An antibody Fv against a Clostridiaceae heavy-metal-associated domain

The target was a heavy-metal-associated domain-containing protein from Clostridiaceae bacterium: MKNTIINIGGLATSEDASRIASILGTLDGVMNVNIDLNGRAASVDYEPSVTSLQVIKHKIEEMGYKTL

The starting Fv, with heavy chain (HC) and light chain (LC) each numbered sequentially, was: VH: QVQLVQSGGEVKKPGASVKVSCKASGYTFKMRYISWVRQAPGQGLEWMGWINAYNGKTNYEQKFQGRVTMTTDTSTGTAYMELRSLTSDDTAVYYCARILFVKIDNTPVPFLLVWGQGTTVTVSS VL: DIQLTQSPDSLAVSLGERATINCKSSQSLLNSKNKLNGLAWYQQKPGQPPKLLIYWASNLHSGVPDRFSGSGSGTDFTLTISSLQAEDVAVYYCQQYYDWPLTFGGGTKVDIK

The two are predicted to dock like this:
């Protein structure tokens, strides 16, 4: 189990936070998602043997947000 | 593609027990919460409780406390719900469902996201 | 326990017309810290398990048509289907996850007039 913090460009509203949290929370290998709306970041707990940081970042970017 | 597949329907006599299974596929089972909900014929949904598949902790609705046991088998990726001392009032479709635990600003939102197909349990003399 | 009261118990709406379903909570579901309401809406078609439509009162779940919308805050919530389609015939439930135990509304059956 690893924790990572991903800065998210375009995260502006509670609707953005809800979209990102819901989609990431359904990814296989992701256990917990906490969106820091004011910090414009997601804290993600994931299992490295099942998924990766690259997969998680790619998913966020597919939704139209920027990562890093 | 997450799927929850439940065991087949059962007919039981009053006073018996029933054990319904819920097998997860398409995800890592031990990293999830499983909830159980039932629906009597022509009635609404009734929450029964949940189990944390990671640590085995349970939270039962007070109405079912003492009659229900929720367990998991991590080697097979299967959750179980056993309901004891059945009466005709326990006739229902029993669903398992995955709880999605997400937070915004540390506020958790536990809601039921993925549902199994349901298991019909009929209690009749 | 938090009681949820849905109204009406059933309604019939002509194809393409608006359907409105209300859910009233016995207690506020508004988290004052983040301003989110712990309320979801589910659709249940005959012979199928419930499906999530709306979470946090107004957020559309992925894959749900945008003719569905949720509104309201505190104790009064509404599910709206802006243009009813044949496939929308179902029972709709609100559900609160503000406090334990989780509770559901009694359901609203939507039919075509």
């Amino acid at each position: 189990m690893k924790n990572t913090i991903i800065n998210i460009g375009g995260l502006a509203t509670s609707e953005d936070a809800s979209r990102i949290a819901s989609i990431l929370g359904t990814l296989d290998g992701v256990m917990n998602v906490n969106i820091d709306l004011n910090g414009r970041a997601a804290s993600v707990d994931y299992e490295p043997s099942v998924t990766s940081l690259q997969v998680i970042k790619h998913k966020i970017e597919e939704m139209g947000y920027k990562t890093l | 593609q997450v799927q929850l597949v439940q065991s087949g329907g059962e007919v039981k006599k009053p006073g018996a027990s029933v054990k319904v299974s819920c097998k997860a596929s398409g995800y890592t089972f031990k990293m999830r919460y499983i909830s159980w909900v039932r629906q009597a014929p022509g009635q609404g949904l009734e929450w029964m409780g949940w189990i944390n598949a990671y640590n085995g902790k349970t939270n039962y609705e007070q109405k079912f406390q003492g009659r229900v046991t929720m367990t998991t088998d991590t080697s097979t990726g299967t959750a179980y719900m056993e309901l004891r001392s059945l009466t005709s009032d326990d006739t229902a479709v029993y669903y398992c469902a995955r709880i999605l635990f997400v937070k915004i600003d540390n506020t958790p939102v536990p809601f039921l996201l993925v549902w199994g197909q349901g298991t019909t349990v009929t209690v009749s003399s | 326990d938090i009681q949820l009261t849905q109204s009406p118990d059933s309604l019939a709406v002509s194809l393409g017309e608006r359907a409105t379903i209300n859910c009233k909570s016995s207690q506020s579901l508004l988290n004052s810290k983040n301003k989110l309401n712990g309320l979801a809406w589910y659709q249940q078609k005959p012979g199928q398990p419930p499906k999530l439509l709306i979470y946090w009162a107004s957020n559309l779940h992925s894959g749900v048509p945008d003719r569905f919308s949720g509104s309201g805050s505190g104790t009064d919530f509404t599910l709206t289907i802006s243009s009813l389609q044949a496939e929308d015939v179902a029972v709709y439930y609100c559900q609160q996850y503000y406090d334990w135990p989780l509770t559901f509304g009694g359901g609203t059956k939507v039919d075509i007039k």

Nothing here was measured; all structures and outcomes are computational predictions.

The first variant was HC M31W in CDR-H1, where the methionine lay against the target's M1, M31 and E47. Predicted affinity was essentially unchanged. The tryptophan kept only target M31, while HC Y27 reached target V50, so gains and losses may have balanced. The starting design remained the running best.

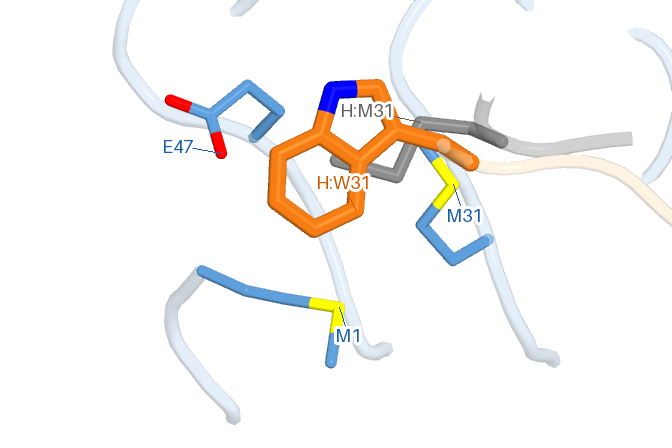
HC M31W near target M1, M31 and E47, with the old side chain gray, the new one orange and the target's residues blue. Each close-up shows one of several predicted models, with close polar atoms joined by dashes; the text goes by what most predictions agree on, which may be fewer bonds.

LC L36F replaced a CDR-L1 leucine that touched target S14. It was predicted to be harmless but no help, and was not kept. The phenylalanine found no lasting partner and LC Y55 left target S22, suggesting that neither contact was critical.

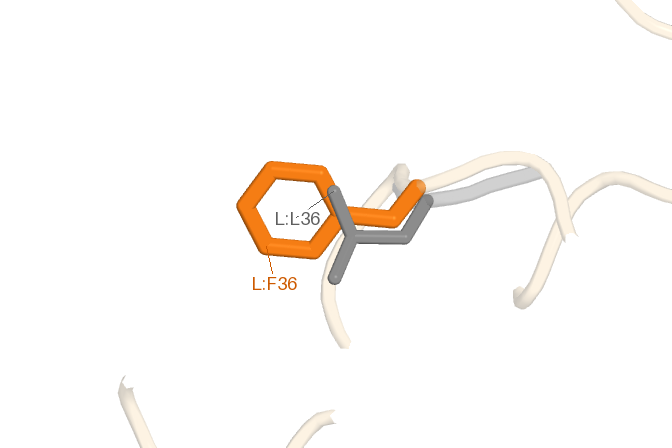
LC L36F, with the old binder laid onto the new pose and no target residue close enough to draw.

HC Y27H came with LC W56L. The CDR-H1 tyrosine had grazed target D28, and the CDR-L2 tryptophan had rested on target S18. The pair was predicted to impair binding. The histidine's backbone hydrogen-bonded to D28, but the leucine lost the target and the pose shifted. Despite some new contacts, hydrogen bonds from HC N106 to target N34 and LC N59 to target S18 were lost. The large ring may have helped seat the light chain, though neither change was tried alone.

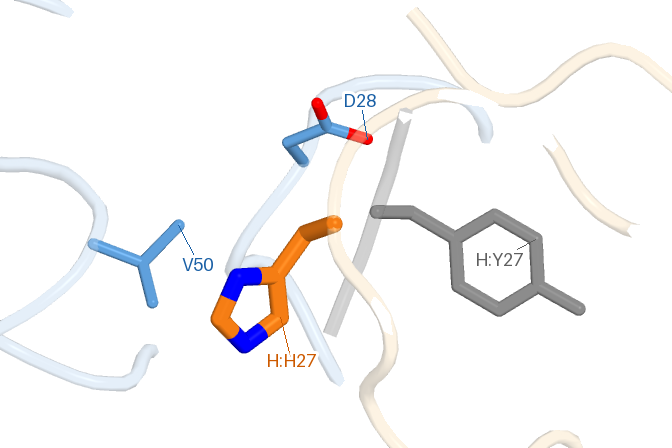
HC Y27H with target D28 and V50.

HC D105N altered a CDR-H3 aspartate that paired backbone to backbone with target I35, hydrogen-bonded to the backbone of target L37 and sat near target D36. This change was predicted to stabilize the complex and gave a new running best. Asparagine preserved those bonds, and HC V102 gained contact with target V33. The likely benefit was relief of charge repulsion, since an amide has nearly the shape of a carboxylate but does not repel D36.

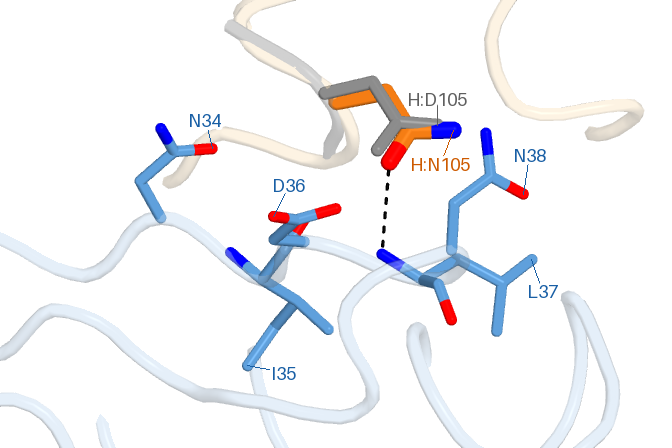
HC D105N beside target N34, I35, D36, L37 and N38.

Nearby, HC K103Y replaced a lysine that lay against target N34 and whose backbone paired with target V33 and I35. Predicted affinity decreased. The tyrosine kept those interactions and added target N32, while HC R98 lost its hydrogen bond to the backbone of target G25. A rigid ring may suit this polar strand less well than a flexible lysine, but the contacts gave no clear explanation.

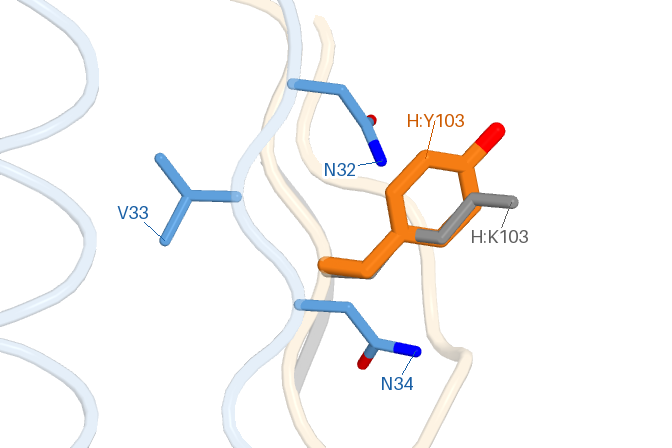
HC K103Y with target N32, V33 and N34.

The next variant combined HC Y54N and HC I104M. The CDR-H2 tyrosine had covered target M1 and M31, and the CDR-H3 isoleucine had met A17 and A21 on the target's helix. Together the changes were predicted to destabilize the complex severely. No reliable binding arrangement emerged, so I could only guess that disturbing these hydrophobic contacts was responsible.

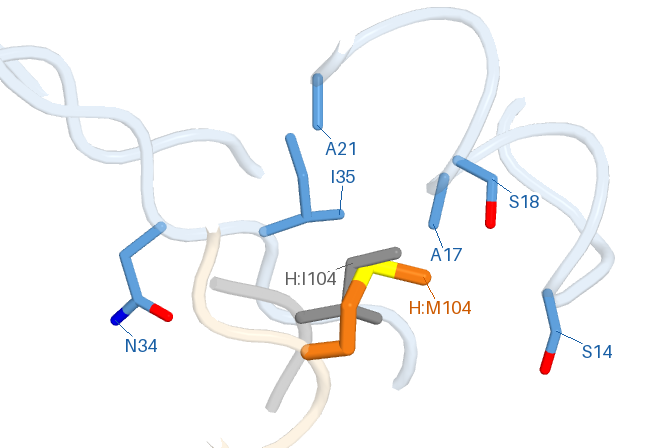
HC I104M with target S14, A17, S18, A21, N34 and I35.

HC R32K, K103Y and I104V were then tried together. In the running best, the CDR-H1 arginine hydrogen-bonded to target N32 and the backbone of target M31, while HC K103 followed the strand and HC I104 touched target A17 and A21. The combination was predicted to be harmful. The new lysine bonded to the backbone of target G25 and V30, the valine kept only A17, and HC L100 and V102 lost target T26 and V33, respectively. The tyrosine, already unfavorable alone, was the likeliest culprit.

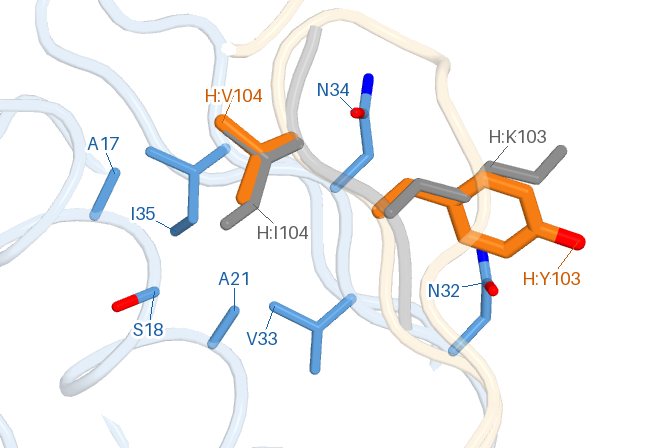
HC K103Y and I104V with target A17, S18, A21, N32, V33, N34 and I35.

HC N106S, at a CDR-H3 asparagine that hydrogen-bonded to target N34, was paired with LC L36Y, at the leucine beside target S14. Predicted affinity fell. Serine maintained the bonding to N34, while the tyrosine lost S14. Phenylalanine had shed that contact without penalty, so its loss was a poor explanation, and the cause remained unclear.

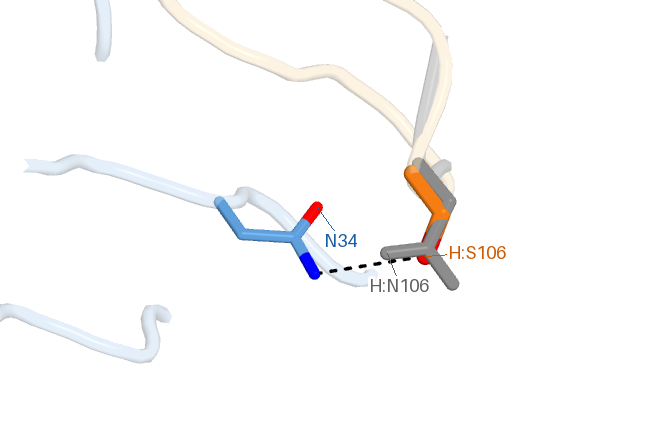
HC N106S with target N34.

Another variant carried HC Y54R, R98S and V102G. The tyrosine had contacted target M1 and M31, the CDR-H3 arginine the backbone of target G25, and the valine target A21 and V33. The model predicted that this would greatly impair binding, and could not place the Fv with confidence. Charge beside the methionines, a lost hydrogen bond or a looser, glycine-containing loop could each have contributed.

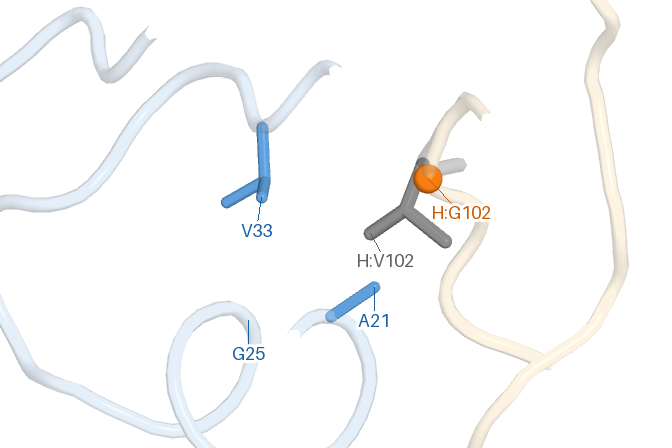
HC V102G with target A21, G25 and V33.

HC R32P and LC L36A replaced the arginine bonded to target M31 and N32 and the leucine touching target S14. They were predicted to destabilize the complex. Neither new residue held a target contact, and HC L100 lost target T26. Proline cannot donate hydrogen bonds and restricts the loop, which made it the more plausible cause.

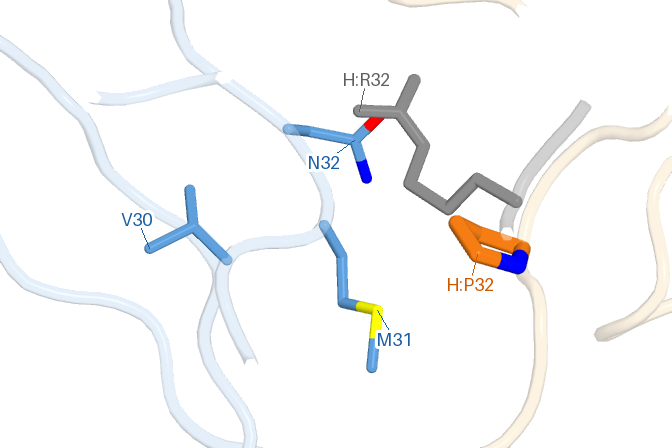
HC R32P with target V30, M31 and N32.

HC T28S, K57E and L113A came next. The CDR-H1 threonine had hydrogen-bonded to target D28, the CDR-H2 lysine had no regular partner, and the CDR-H3 leucine had brushed target T26. The set was predicted to be harmful. Serine only skimmed D28, the other new residues stayed clear of the target, and HC R98 and L100 lost target G25 and T26. A weaker hold on this helix end and its adjoining loop may have been the cost.

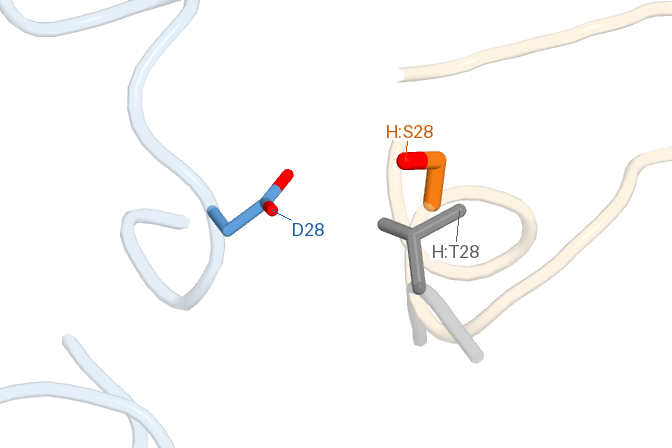
HC T28S with target D28, the old binder laid onto the new pose.

HC Y54W was combined with HC K103Y, changing the tyrosine on target M1 and M31 and the lysine along target V33 to I35. Predicted affinity decreased. Tryptophan failed to engage the methionines, and HC V102 lost target V33, although the backbone pairing survived. HC K103Y could have accounted for the decline by itself, leaving the tryptophan's share uncertain.

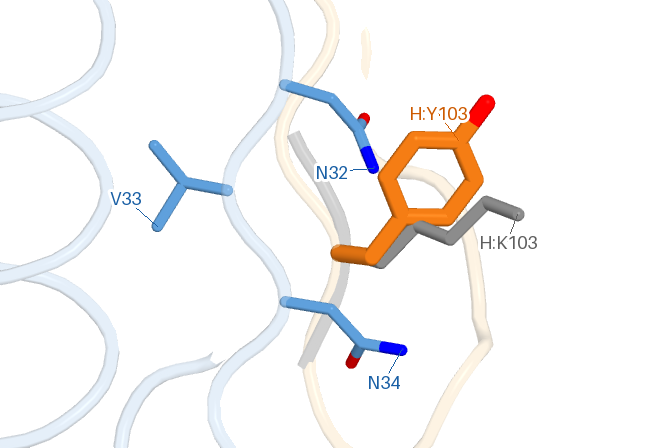
HC K103Y with target N32, V33 and N34.

HC K30R was tried with HC R32K and I104V. The CDR-H1 lysine had no persistent contact, the arginine bonded to target M31 and N32, and the isoleucine met target A17 and A21. This variant was predicted to improve binding and became the running best. HC K32 hydrogen-bonded to the backbone of target G25, L27 and V30, HC R30 approached target E47 and S49, and HC V104 retained A17. A lysine's ammonium group plausibly suits the carbonyls exposed where the helix ends, though no change was isolated. The result strengthened my suspicion of HC K103Y in its earlier combination with R32K and I104V. HC R98 again lost target G25, so that bond appeared dispensable.

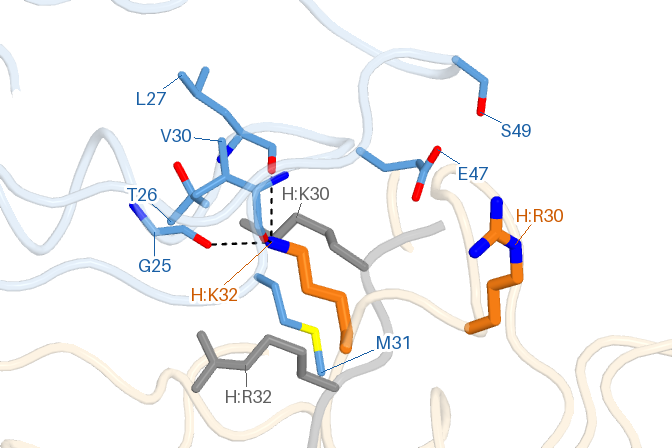
HC R32K and K30R with target G25, T26, L27, V30, M31, E47 and S49.

HC Y33S and L113E replaced a CDR-H1 tyrosine lying on target M31 and the leucine at the fringe of target T26. The pair was predicted to be helpful and was carried into the running best. Serine made no lasting contact, glutamate only brushed T26, and HC L100 lost target S22, so these contacts did not explain the gain. HC R30 now formed a salt bridge with target E47, perhaps because the smaller serine let the loop settle differently.

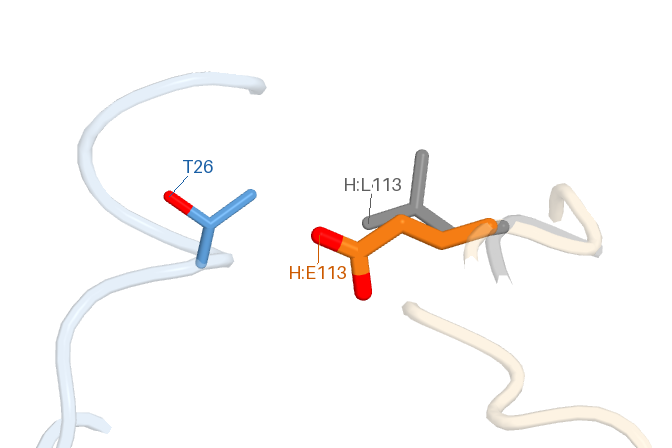
HC L113E with target T26.

HC R30S, HC Y54M and LC N34Q altered the arginine bridging to target E47, the tyrosine on target M1 and M31, and a CDR-L1 asparagine whose backbone bonded to target S14. Predicted affinity dropped sharply. Glutamine kept the S14 bond, but the salt bridge disappeared and the methionine reached only target M31. The heavy-chain losses, on neighboring parts of the target, were the probable cause.

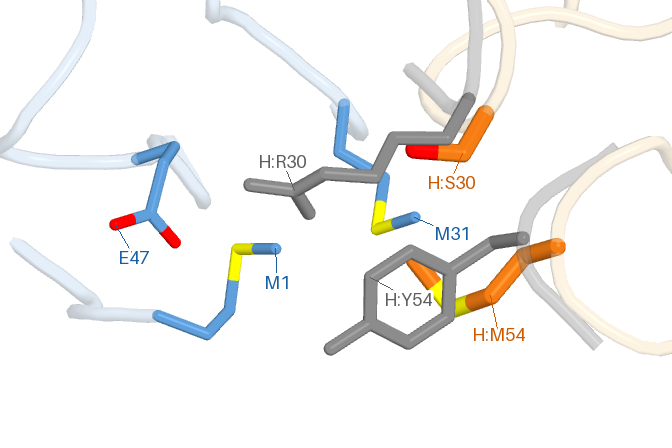
HC Y54M and R30S with target M1, M31 and E47.

The best design overall therefore carried HC K30R, R32K, Y33S, I104V, D105N and L113E. It had a confidently modelled interface and was predicted to bind far better than the start. Its sequence was: VH: QVQLVQSGGEVKKPGASVKVSCKASGYTFRMKSISWVRQAPGQGLEWMGWINAYNGKTNYEQKFQGRVTMTTDTSTGTAYMELRSLTSDDTAVYYCARILFVKVNNTPVPFLEVWGQGTTVTVSS VL: DIQLTQSPDSLAVSLGERATINCKSSQSLLNSKNKLNGLAWYQQKPGQPPKLLIYWASNLHSGVPDRFSGSGSGTDFTLTISSLQAEDVAVYYCQQYYDWPLTFGGGTKVDIK

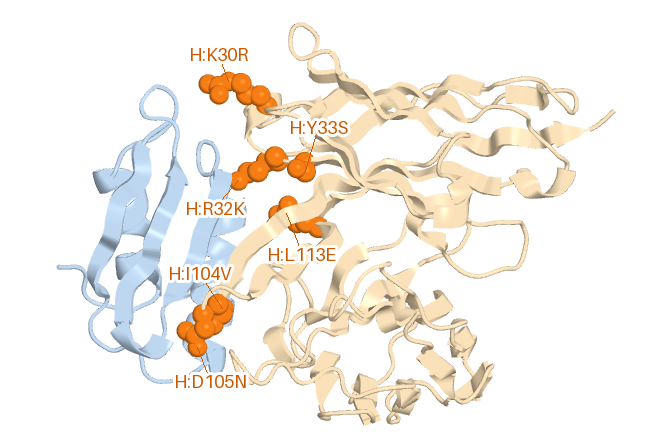
The final complex, with the target pale blue, the binder pale orange and side chains that differ from the start as orange spheres.

The predictions favored a CDR-H3 that paired its backbone with target V33 and I35, with lysine at HC 103, neutral asparagine at HC 105 beside target D36, and asparagine at HC 106 bonding to target N34. Aliphatic side chains at HC 100, 102 and 104 lined the target's helix, with LC Y55, W56 and N59 alongside at target S22 and S18. On the adjoining surface, the preferred design had HC T28 bonding to target D28, a lysine at HC 32 for the backbone carbonyls, an arginine at HC 30 for target E47, and HC M31 and Y54 against the target's methionines.

The clearest things to avoid were a negative charge beside target D36 and tyrosine at HC 103. Replacing HC Y54 or putting proline at HC 32 also looked risky, although both were tried only alongside other changes. Larger aromatic residues at HC 31 and LC 36 brought no predicted gain.